# An antibody Fv against a DUF2007 domain-containing protein

An arginine in a glycine-rich loop sat at the centre of this site on a DUF2007 domain-containing protein from Methanomicrobiaceae. All structures and binding outcomes described here were computed, and none was measured.

Target sequence: MVIRVHEQKDLIEKVKLVFSNYTDLDIVMGELASLGFLRTGGNPDILALENTELELYIHINIDNNEKILNYEVLTFDDIKKSLE

Starting Fv: VH: EVKLHQSGAELVNPGASVKISCKAPGYLFLISTTEWVKQRPGHGLEWIGEISPLFRTINYNEKFKDKATFTADTSSNTAYMQLSSLTSDDSAVYYCAKHSNVYWGQGTTVTVSS VL: DIELTQSPSSMYASLGERVTITCKASQDIRHNVNWFQQKPGKSPKTLIYHSNVLFDGVPSRFSGSGSGQDYSLIISSLEFEDMGIYYCLQVRSSPWTFGGGTKLELK

Here is the predicted structure of the unmutated complex.
């Protein structure tokens, strides 16, 4: 990640602000979409998004009422290292 | 840019099986879910289901649960869909896709002979 | 399953016209709609995701709007290369479902 390290850090901070400013899942998903995050698939049990250009992954944990419990932001490098 | 590469066109006999491949870039394959879509004239587009290697999950559209089988090979970064007990209704173009059908493969035409 | 009804099923329009294609869902899909274009013999090309976010590389004449059950794709000034079939897709609830398509033909 040579060329994009500062852009990636900036995007991580924007993601943190989204979760800090909003608690409604629909609003959070809209804000993340505007930041270039796309949901990874249609499995209703997995709420995860990625920004492929800046190599970021977000996993959102929700309860049965779609209330956000917590979230995790990982780089693709973080995920790759965890699988080694 | 989308770099999903699917296997070539298939001409097959009724009752046989066919296996379609979809290759994606390295760790993108592992992280993201591969989805499968069927397109026929007169029947539009139908979501068949998805496989997520990271979560080790498969989710089939109930309509296709007895027709399609998904597998993945992380060593080759390739997802597969097998279609079984082929009939003329299975003749279609099949696409793989990623990121909630935002990125699409080039399509694989399956023709079931009569 | 969530049904998507697209309107119109086909239409003719002239270069430079504003084109609006609609997609009505059988239930609230909370902006979870994508729009894509497909040209004859080609794979789909995504235009809009999450109801109104323009996909990278898509011309700014394309936009999306709507909420609840009612969504629209808008082409502000039709270009020659915009001919093709347009589809909406809901990604709110599995199984994901597609609209029936809108064939856009140039006059």
């Amino acid at each position: 990640m040579v060329i994009r390290v500062h852009e990636q850090k900036d995007l991580i901070e924007k993601v943190k602000l989204v979760f800090s400013n909003y608690t409604d899942l629909d609003i959070v998903m809209g804000e993340l979409a505007s930041l270039g995050f796309l949901r990874t698939g249609g499995n209703p049990d997995i709420l995860a998004l990625e920004n492929t250009e800046l190599e970021l992954y977000i996993h959102i944990n929700i309860d049965n009422n779609e209330k956000i419990l917590n979230y995790e932001v990982l780089t693709f490098d973080d995920i790759k290292k965890s699988l080694e | 840019e989308v770099k999903l590469h699917q296997s070539g066109a298939e001409l097959v006999n009724p009752g046989a099986s066919v296996k379609i491949s979809c290759k994606a870039p390295g760790y993108l394959f592992l992280i993201s879910t591969t989805e499968w879509v069927k397109q026929r004239p007169g029947h539009g587009l139908e979501w068949i289901g998805e496989i997520s290697p990271l979560f080790r999950t498969i989710n089939y559209n109930e309509k296709f649960k007895d027709k399609a089988t998904f597998t993945a090979d992380t060593s080759s970064n390739t997802a597969y869909m097998q279609l079984s007990s082929l009939t003329s209704d299975d003749s279609a173009v099949y696409y793989c896709a990623k990121h909630s059908n935002v990125y699409w493969g080039q399509g694989t035409t399956v023709t079931v002979s009569s | 399953d969530i049904e998507l009804t697209q309107s119109p099923s086909s239409m003719y329009a002239s270069l430079g016209e504003r084109v609006t294609i609609t997609c009505k869902a059988s239930q609230d899909i909370r902006h979870n709609v994508n729009w894509f274009q497909q040209k004859p013999g080609k794979s789909p090309k995504t235009l809009i995701y999450h109801s109104n976010v323009l996909f990278d590389g898509v011309p700014s004449r394309f936009s999306g709007s709507g909420s609840g059950q009612d969504y629209s794709l808008i082409i502000s000034s039709l270009e020659f290369e915009d001919m093709g079939i347009y589809y909406c897709l809901q990604v709110r609830s599995s199984p994901w479902t597609f609209g029936g398509g809108t064939k856009l033909e140039l006059k």

Binder residues carry H: or L: for the heavy or light chain, and target residues have no prefix. Numbering is sequential along each chain.

The arginine, Arg39, belonged to the loop from Gly36 to Pro44, which the heavy-chain CDRs contacted. On one flank, CDR-H1 and CDR-H2 covered a hydrophobic patch of Ile46, Tyr57, Phe76, Ile79 and Leu83. On the other, the light chain met the helix bearing Asp26, Met29 and Ala33. Each variant was made from, and compared with, the template, meaning the best design up to that point.

## The heavy-chain CDRs and the central loop

H:Leu30Ile strengthened predicted binding and became the template. The leucine, in CDR-H1, had rested against Leu83, whereas the isoleucine made no lasting contact with the target. The contacts therefore did not explain the gain.

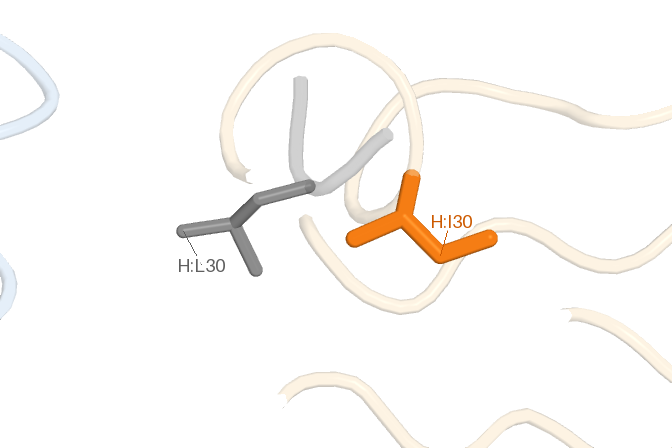
H:Leu30Ile with the old binder laid onto the new pose, the old side chain gray and the new orange; target residues, blue in close-ups, were too distant to draw. Only one of the repeated predictions is pictured each time, with dashes for its possible hydrogen bonds; the description keeps to bonds found in a majority of the models.

With H:Glu35Asp/H:Leu54His/H:Phe55Ile, predicted binding was weaker, and the template was kept. H:His54 traded packing on Tyr57 for a hydrogen bond to Thr40, while H:Ile55 lay against Gly42 and gave up Ile46, Ala48 and Tyr57. The shorter H:Asp35 lost a marginal contact with the central loop. Uncovering the hydrophobic patch was a plausible cost, though no single mutation could be blamed.

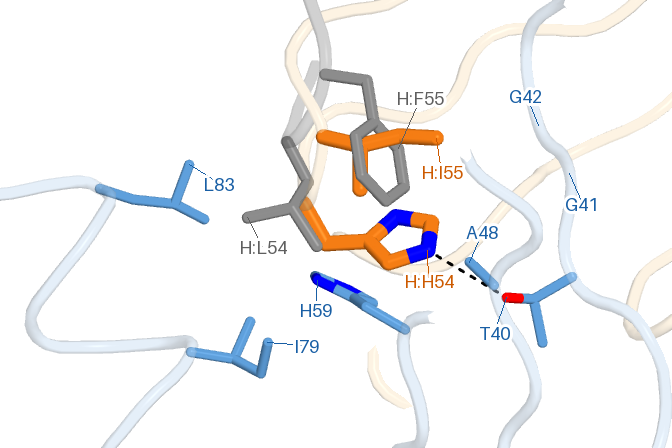
H:Leu54His and H:Phe55Ile, with target residues including Thr40, Gly42 and Ala48.

H:Thr33Ala/H:His99Asn/H:Ser100Val gave stronger predicted binding, and all three mutations were carried forward. In the template, H:His99 and H:Ser100 of CDR-H3 had only grazed Leu38 and Arg39. H:Asn99 packed against Leu38 and hydrogen-bonded to the Arg39 backbone and the target's Glu50, while H:Val100 settled on Arg39 and Gly41. H:Ala33 lost the threonine's packing on Gly41 but made a backbone-to-backbone hydrogen bond with Thr40, as seen in the starting design. Together, these compact side chains seemed to fit the loop more closely.

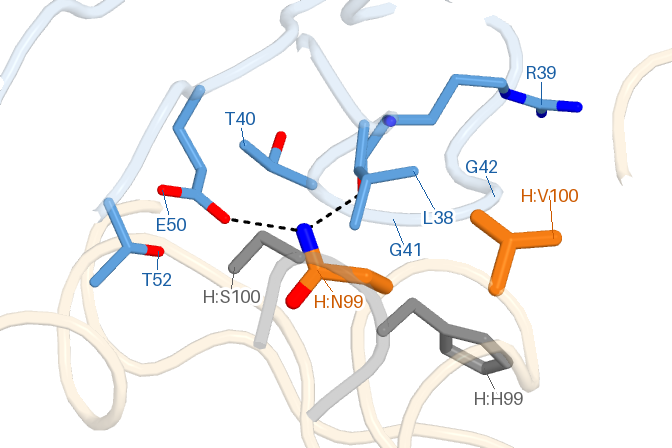
H:His99Asn and H:Ser100Val, with target residues Leu38 to Gly42, Glu50 and Thr52.

## The light-chain side

Predicted binding was stronger for H:Asn101Pro/L:Val91Gly/L:Ser94Leu, which became the template. Neither residue at H:101 held a steady target contact. In CDR-L3, L:Gly91 kept the hydrogen bond from its backbone to Arg39, and L:Leu94 just brushed Pro44. Elsewhere, L:His50 regained packing on Ala33 and lost a bond to the Asp26 backbone. These small shifts offered no clear explanation, although proline may have stiffened CDR-H3 in a useful shape.

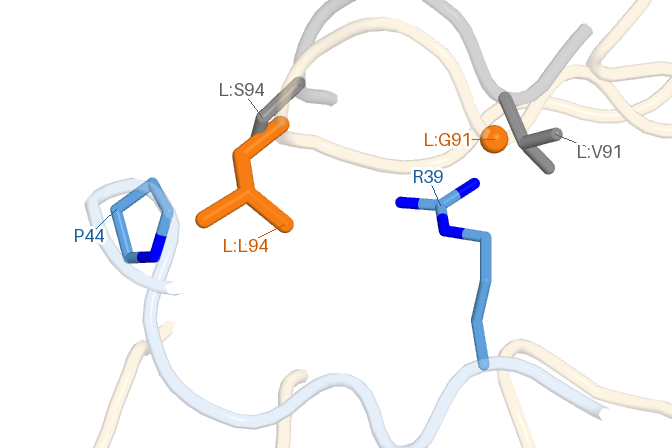
L:Val91Gly and L:Ser94Leu, with target Arg39 and Pro44.

H:Phe55Thr/L:His50Met/L:Gly91Glu weakened predicted binding and was dropped. The small H:Thr55 lost Ile46 and scarcely reached Asn43. In CDR-L2, L:Met50 retained Met29 and Ala33 but lost Gly30, where a flat ring may lie more snugly on the helix. L:Glu91 preserved its backbone bond to Arg39 without adding a salt bridge, and the hydrogen bond from L:Asn32 to that arginine disappeared. Any of these losses could have contributed.

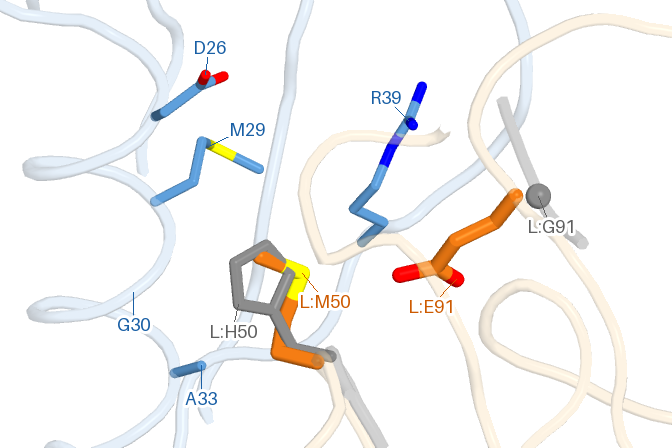
L:His50Met and L:Gly91Glu, with target Asp26, Met29, Gly30, Ala33 and Arg39.

## CDR-H1 and the rim of the site

H:Leu28Lys left predicted binding about the same and was not adopted. The leucine had only skimmed the target's Glu50 and Thr52. The lysine formed a salt bridge with the former and both packed against and hydrogen-bonded to the latter. The cost of desolvating and ordering a flexible, charged side chain may have cancelled these gains.

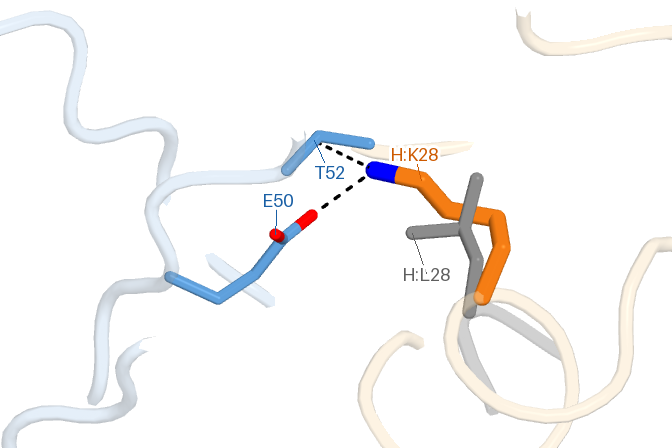
H:Leu28Lys, with target Glu50 and Thr52.

For H:Ile31Val/H:Asn59Asp/L:Asn32Asp, predicted binding was essentially unchanged, so the template stood. H:Val31 reached the same target residues as the isoleucine had: Glu50, Tyr57, Phe76 and Ile79. H:Asp59, in CDR-H2, gained a hydrogen bond to Asn43, and L:Asp32, in CDR-L1, turned a hydrogen bond with Arg39 into a salt bridge. Added charge pairing again came with no net benefit.

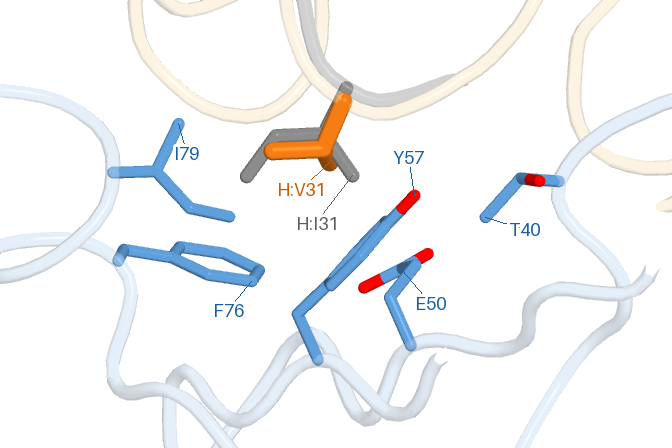
H:Ile31Val, with target Thr40, Glu50, Tyr57, Phe76 and Ile79.

H:Tyr27Ser/H:Tyr103His/L:Arg30Tyr made no appreciable difference to predicted binding and was set aside. H:Ser27 still touched Phe76 but not Lys80, and H:His103 took over the tyrosine's packing against Leu38. L:Tyr30 gave up the arginine's salt bridges with Asp26 and Glu66, while L:His31 picked up a hydrogen bond to Asp26. Those salt bridges appeared dispensable, or at least replaceable.

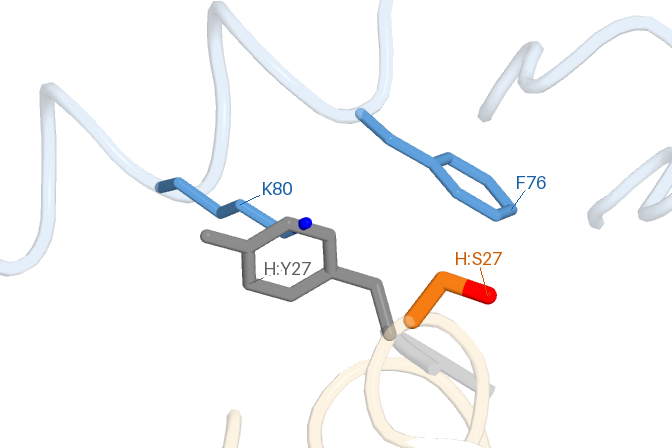
H:Tyr27Ser, with target Phe76 and Lys80.

With H:Ile31Val/H:Leu54Asn/H:Val100Thr, predicted binding stayed roughly level, and the template was retained. Valine again preserved the contacts at H:31. The polar H:Asn54 loosened the packing on Tyr57 and Leu83, and H:Thr100, though shaped like valine, met Arg39 and Gly41 only lightly. New contacts from H:Ile30 to Leu83 and from H:Tyr103 to Thr52 may have compensated.

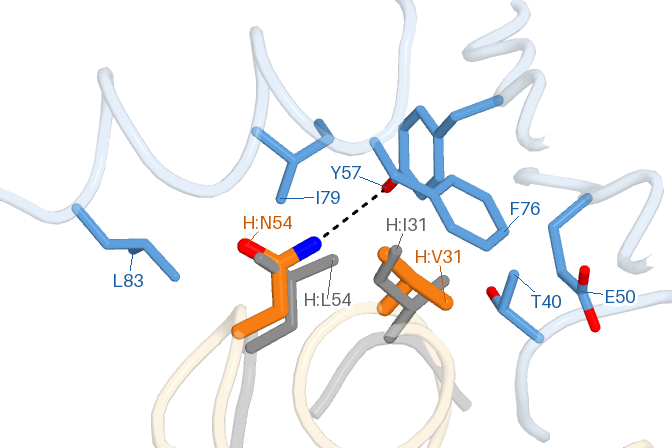
H:Ile31Val and H:Leu54Asn, with target residues including Tyr57, Phe76, Ile79 and Leu83.

## Around Leu38 and the flanking helices

H:Thr57Ser/H:Asn99Gln/L:His50Ser made predicted binding much weaker and was discarded. H:Gln99, longer by a methylene, kept Leu38 and the hydrogen bond to the target's Glu50 but lost the bond to the Arg39 backbone. L:Ser50 surrendered nearly all of the histidine's packing on Met29, Gly30 and Ala33, while H:Ser57 lost only a faint contact with Asn43. Crowding beside the loop and an uncovered helix were both plausible causes.

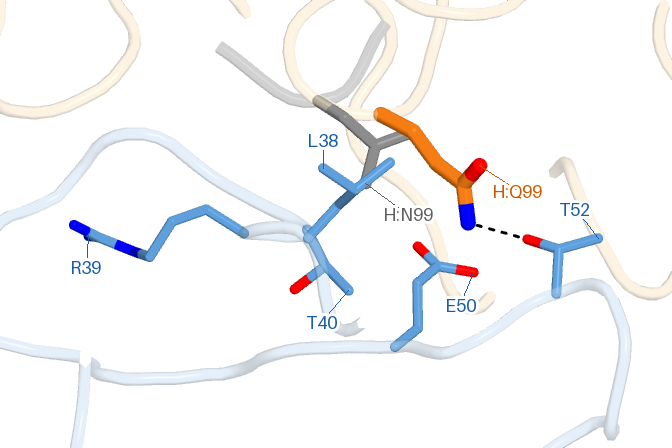
H:Asn99Gln, with target Leu38, Arg39, Thr40, Glu50 and Thr52.

Predicted binding was weaker with H:Tyr27Phe/H:Ala33Asn/H:Tyr103Gly, which was not kept. H:Phe27 extended its packing to Ile79 and Leu83, and H:Asn33 held the backbone bond to Thr40 while adding contact with Thr40 and Gly41. H:Gly103, however, had no side chain to cover Leu38, and H:Glu50 stopped packing against Gly42. Losing the ring at H:103, or adding bulk at H:33, may have outweighed the new contacts.

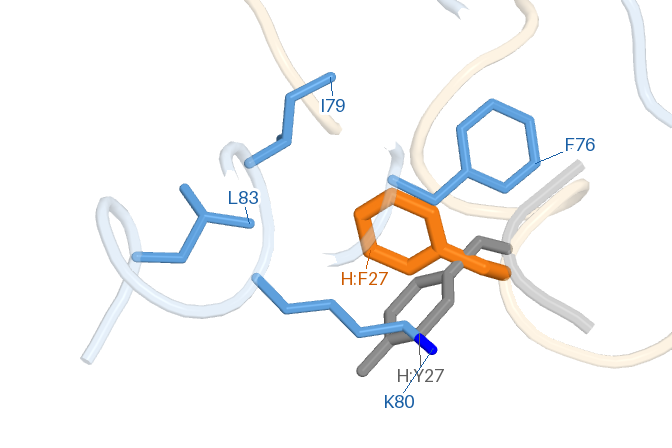
H:Tyr27Phe, with target Phe76, Ile79, Lys80 and Leu83.

## CDR-H2 and the loop's glycines

H:Leu28Val/H:Glu50Met/H:Val102Phe gave far weaker predicted binding and was rejected. In the template, H:Glu50 lay against Gly42 and hydrogen-bonded to its backbone, H:Val102 packed against Leu38, and H:Leu28 was peripheral. The variant could not be placed reliably on the target, so its contacts were unknown. Methionine's lack of a carboxylate and phenylalanine's bulk were possible causes.

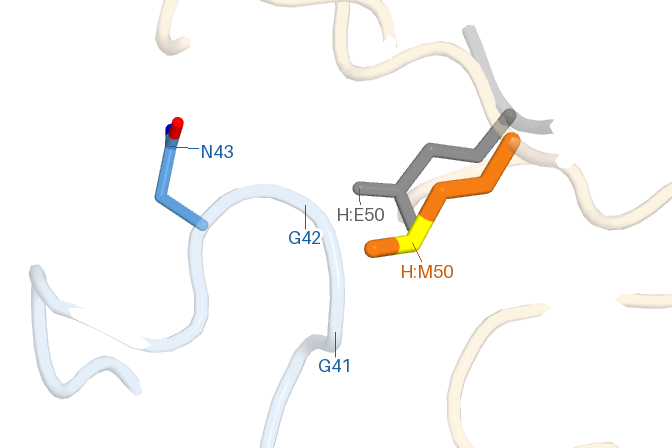
H:Glu50Met, with target Gly41, Gly42 and Asn43.

For H:Ile31Tyr/H:Glu50His/H:Thr57Ser, predicted binding was weaker, leaving the template in place. H:Tyr31 stayed on Tyr57, Phe76 and Ile79 and added a hydrogen bond to the Phe76 backbone, but lost the target's Glu50. H:His50 reproduced the glutamate's contacts with Gly42, and H:Ser57 remained marginal. With so much preserved, the contacts did not readily explain the decline.

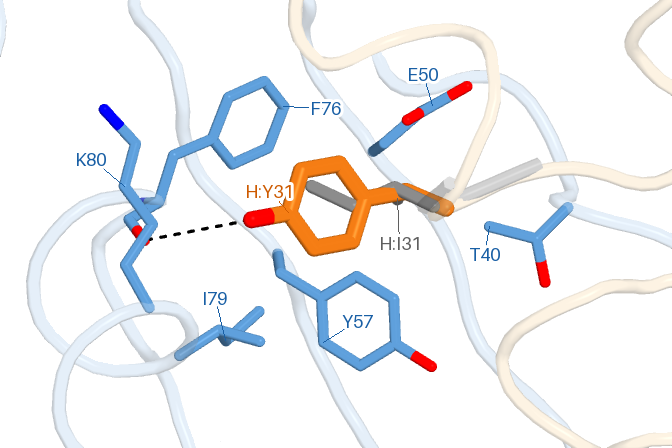
H:Ile31Tyr, with target residues including Glu50, Tyr57, Phe76 and Ile79.

H:Ala33Leu/H:Glu50Phe/H:Phe55His weakened predicted binding and was not carried forward. H:Phe50 lay on Gly42 and Asn43, but its ring could not supply the hydrogen bond to the Gly42 backbone. H:Leu33 kept its backbone bond to Thr40 and added bulk against Gly41 and Asn43, while H:His55 offered Ile46 a more polar ring. Because glycines present mostly backbone, this stretch probably suited a polar partner better than large hydrophobic ones.

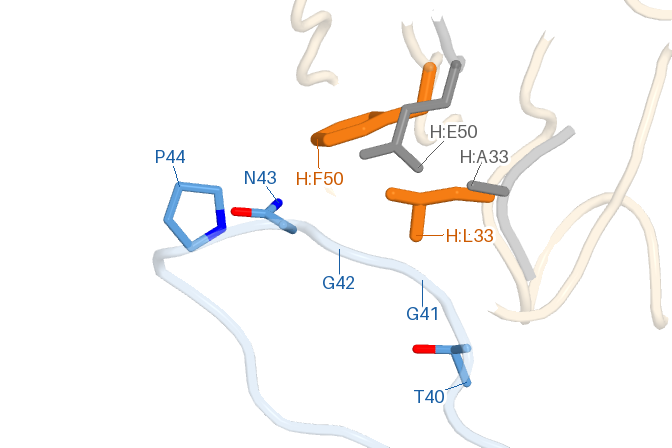
H:Glu50Phe and H:Ala33Leu, with target residues Thr40 to Pro44.

## CDR-H3 beside Arg39

H:Asn99Ser left predicted binding practically unchanged, and the asparagine stayed. Serine kept the packing on Leu38 and the hydrogen bond to the target's Glu50, but not the bond to the Arg39 backbone. This single mutation suggested that the backbone bond was dispensable, so its loss alone was unlikely to explain the H:Gln99 variant. H:Glu50 also lost its packing on Gly42 without evident cost.

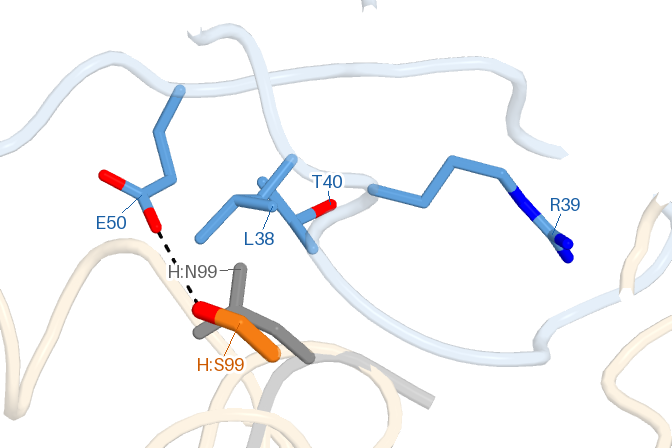
H:Asn99Ser, with target Leu38, Arg39, Thr40 and Glu50.

With H:Asn99Met/H:Val100Tyr/L:Tyr49Leu, predicted binding was much weaker, and the variant was dropped. H:Met99 packed against Leu38, Thr40 and the target's Glu50 but gave that carboxylate no hydrogen bond. The bulky H:Tyr100 kept Arg39 and lost Gly41. In the framework, L:Leu49 lost the tyrosine's packing on Ala33 and its bond to that residue's backbone, and hardly reached Leu38. A poorer fit at both loop and helix seemed likely.

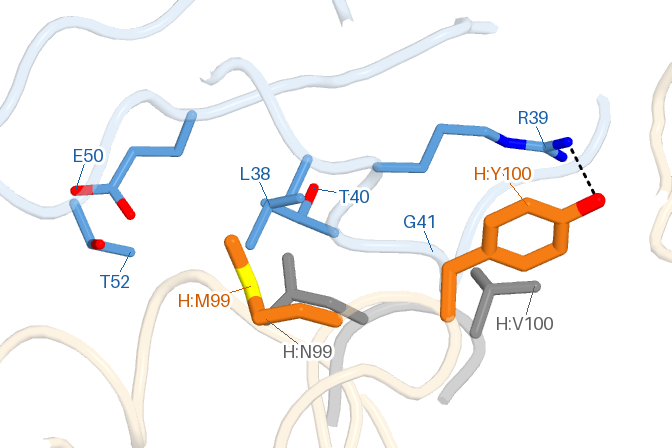
H:Asn99Met and H:Val100Tyr, with target residues Leu38 to Gly41, Glu50 and Thr52.

## The whole interface

The best design carried H:Leu30Ile/H:Thr33Ala/H:His99Asn/H:Ser100Val/H:Asn101Pro/L:Val91Gly/L:Ser94Leu. Its predicted binding was far stronger than that of the starting Fv, and its interface was modelled with confidence.

Final Fv: VH: EVKLHQSGAELVNPGASVKISCKAPGYLFIISATEWVKQRPGHGLEWIGEISPLFRTINYNEKFKDKATFTADTSSNTAYMQLSSLTSDDSAVYYCAKNVPVYWGQGTTVTVSS VL: DIELTQSPSSMYASLGERVTITCKASQDIRHNVNWFQQKPGKSPKTLIYHSNVLFDGVPSRFSGSGSGQDYSLIISSLEFEDMGIYYCLQGRSLPWTFGGGTKLELK

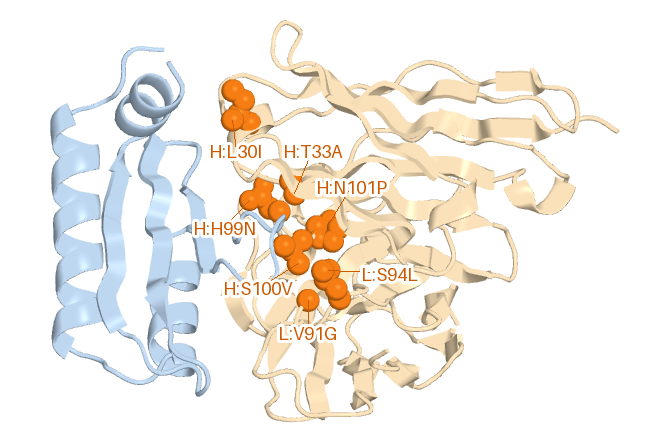
The final complex, with the target pale blue, the binder pale orange and side chains that differ from the start as orange spheres.

The predictions favored compact side chains against the loop from Leu38 to Gly42, although most preferences were inferred from grouped mutations. That meant alanine at H:33, a small polar residue such as asparagine or serine at H:99 to bond with the target's Glu50, and valine or threonine at H:100. They also favored H:Glu50 facing the Gly42 backbone, with H:Val102 and a ring at H:103 over Leu38.

On the flanks, the favored designs had isoleucine or valine at H:31 and phenylalanine at H:55 on the hydrophobic patch, and L:Tyr49 and L:His50 on the helix around Ala33. H:Ile30 and the combination of H:Pro101, L:Gly91 and L:Leu94 helped for reasons that remained unclear.

Extra salt bridges brought no net predicted gain. The changes to avoid were those that accompanied weaker predicted binding: bulkier residues at H:31, H:33, H:99 or H:100, replacement of H:Glu50 or H:Phe55, and removal of the rings covering Leu38 and Ala33.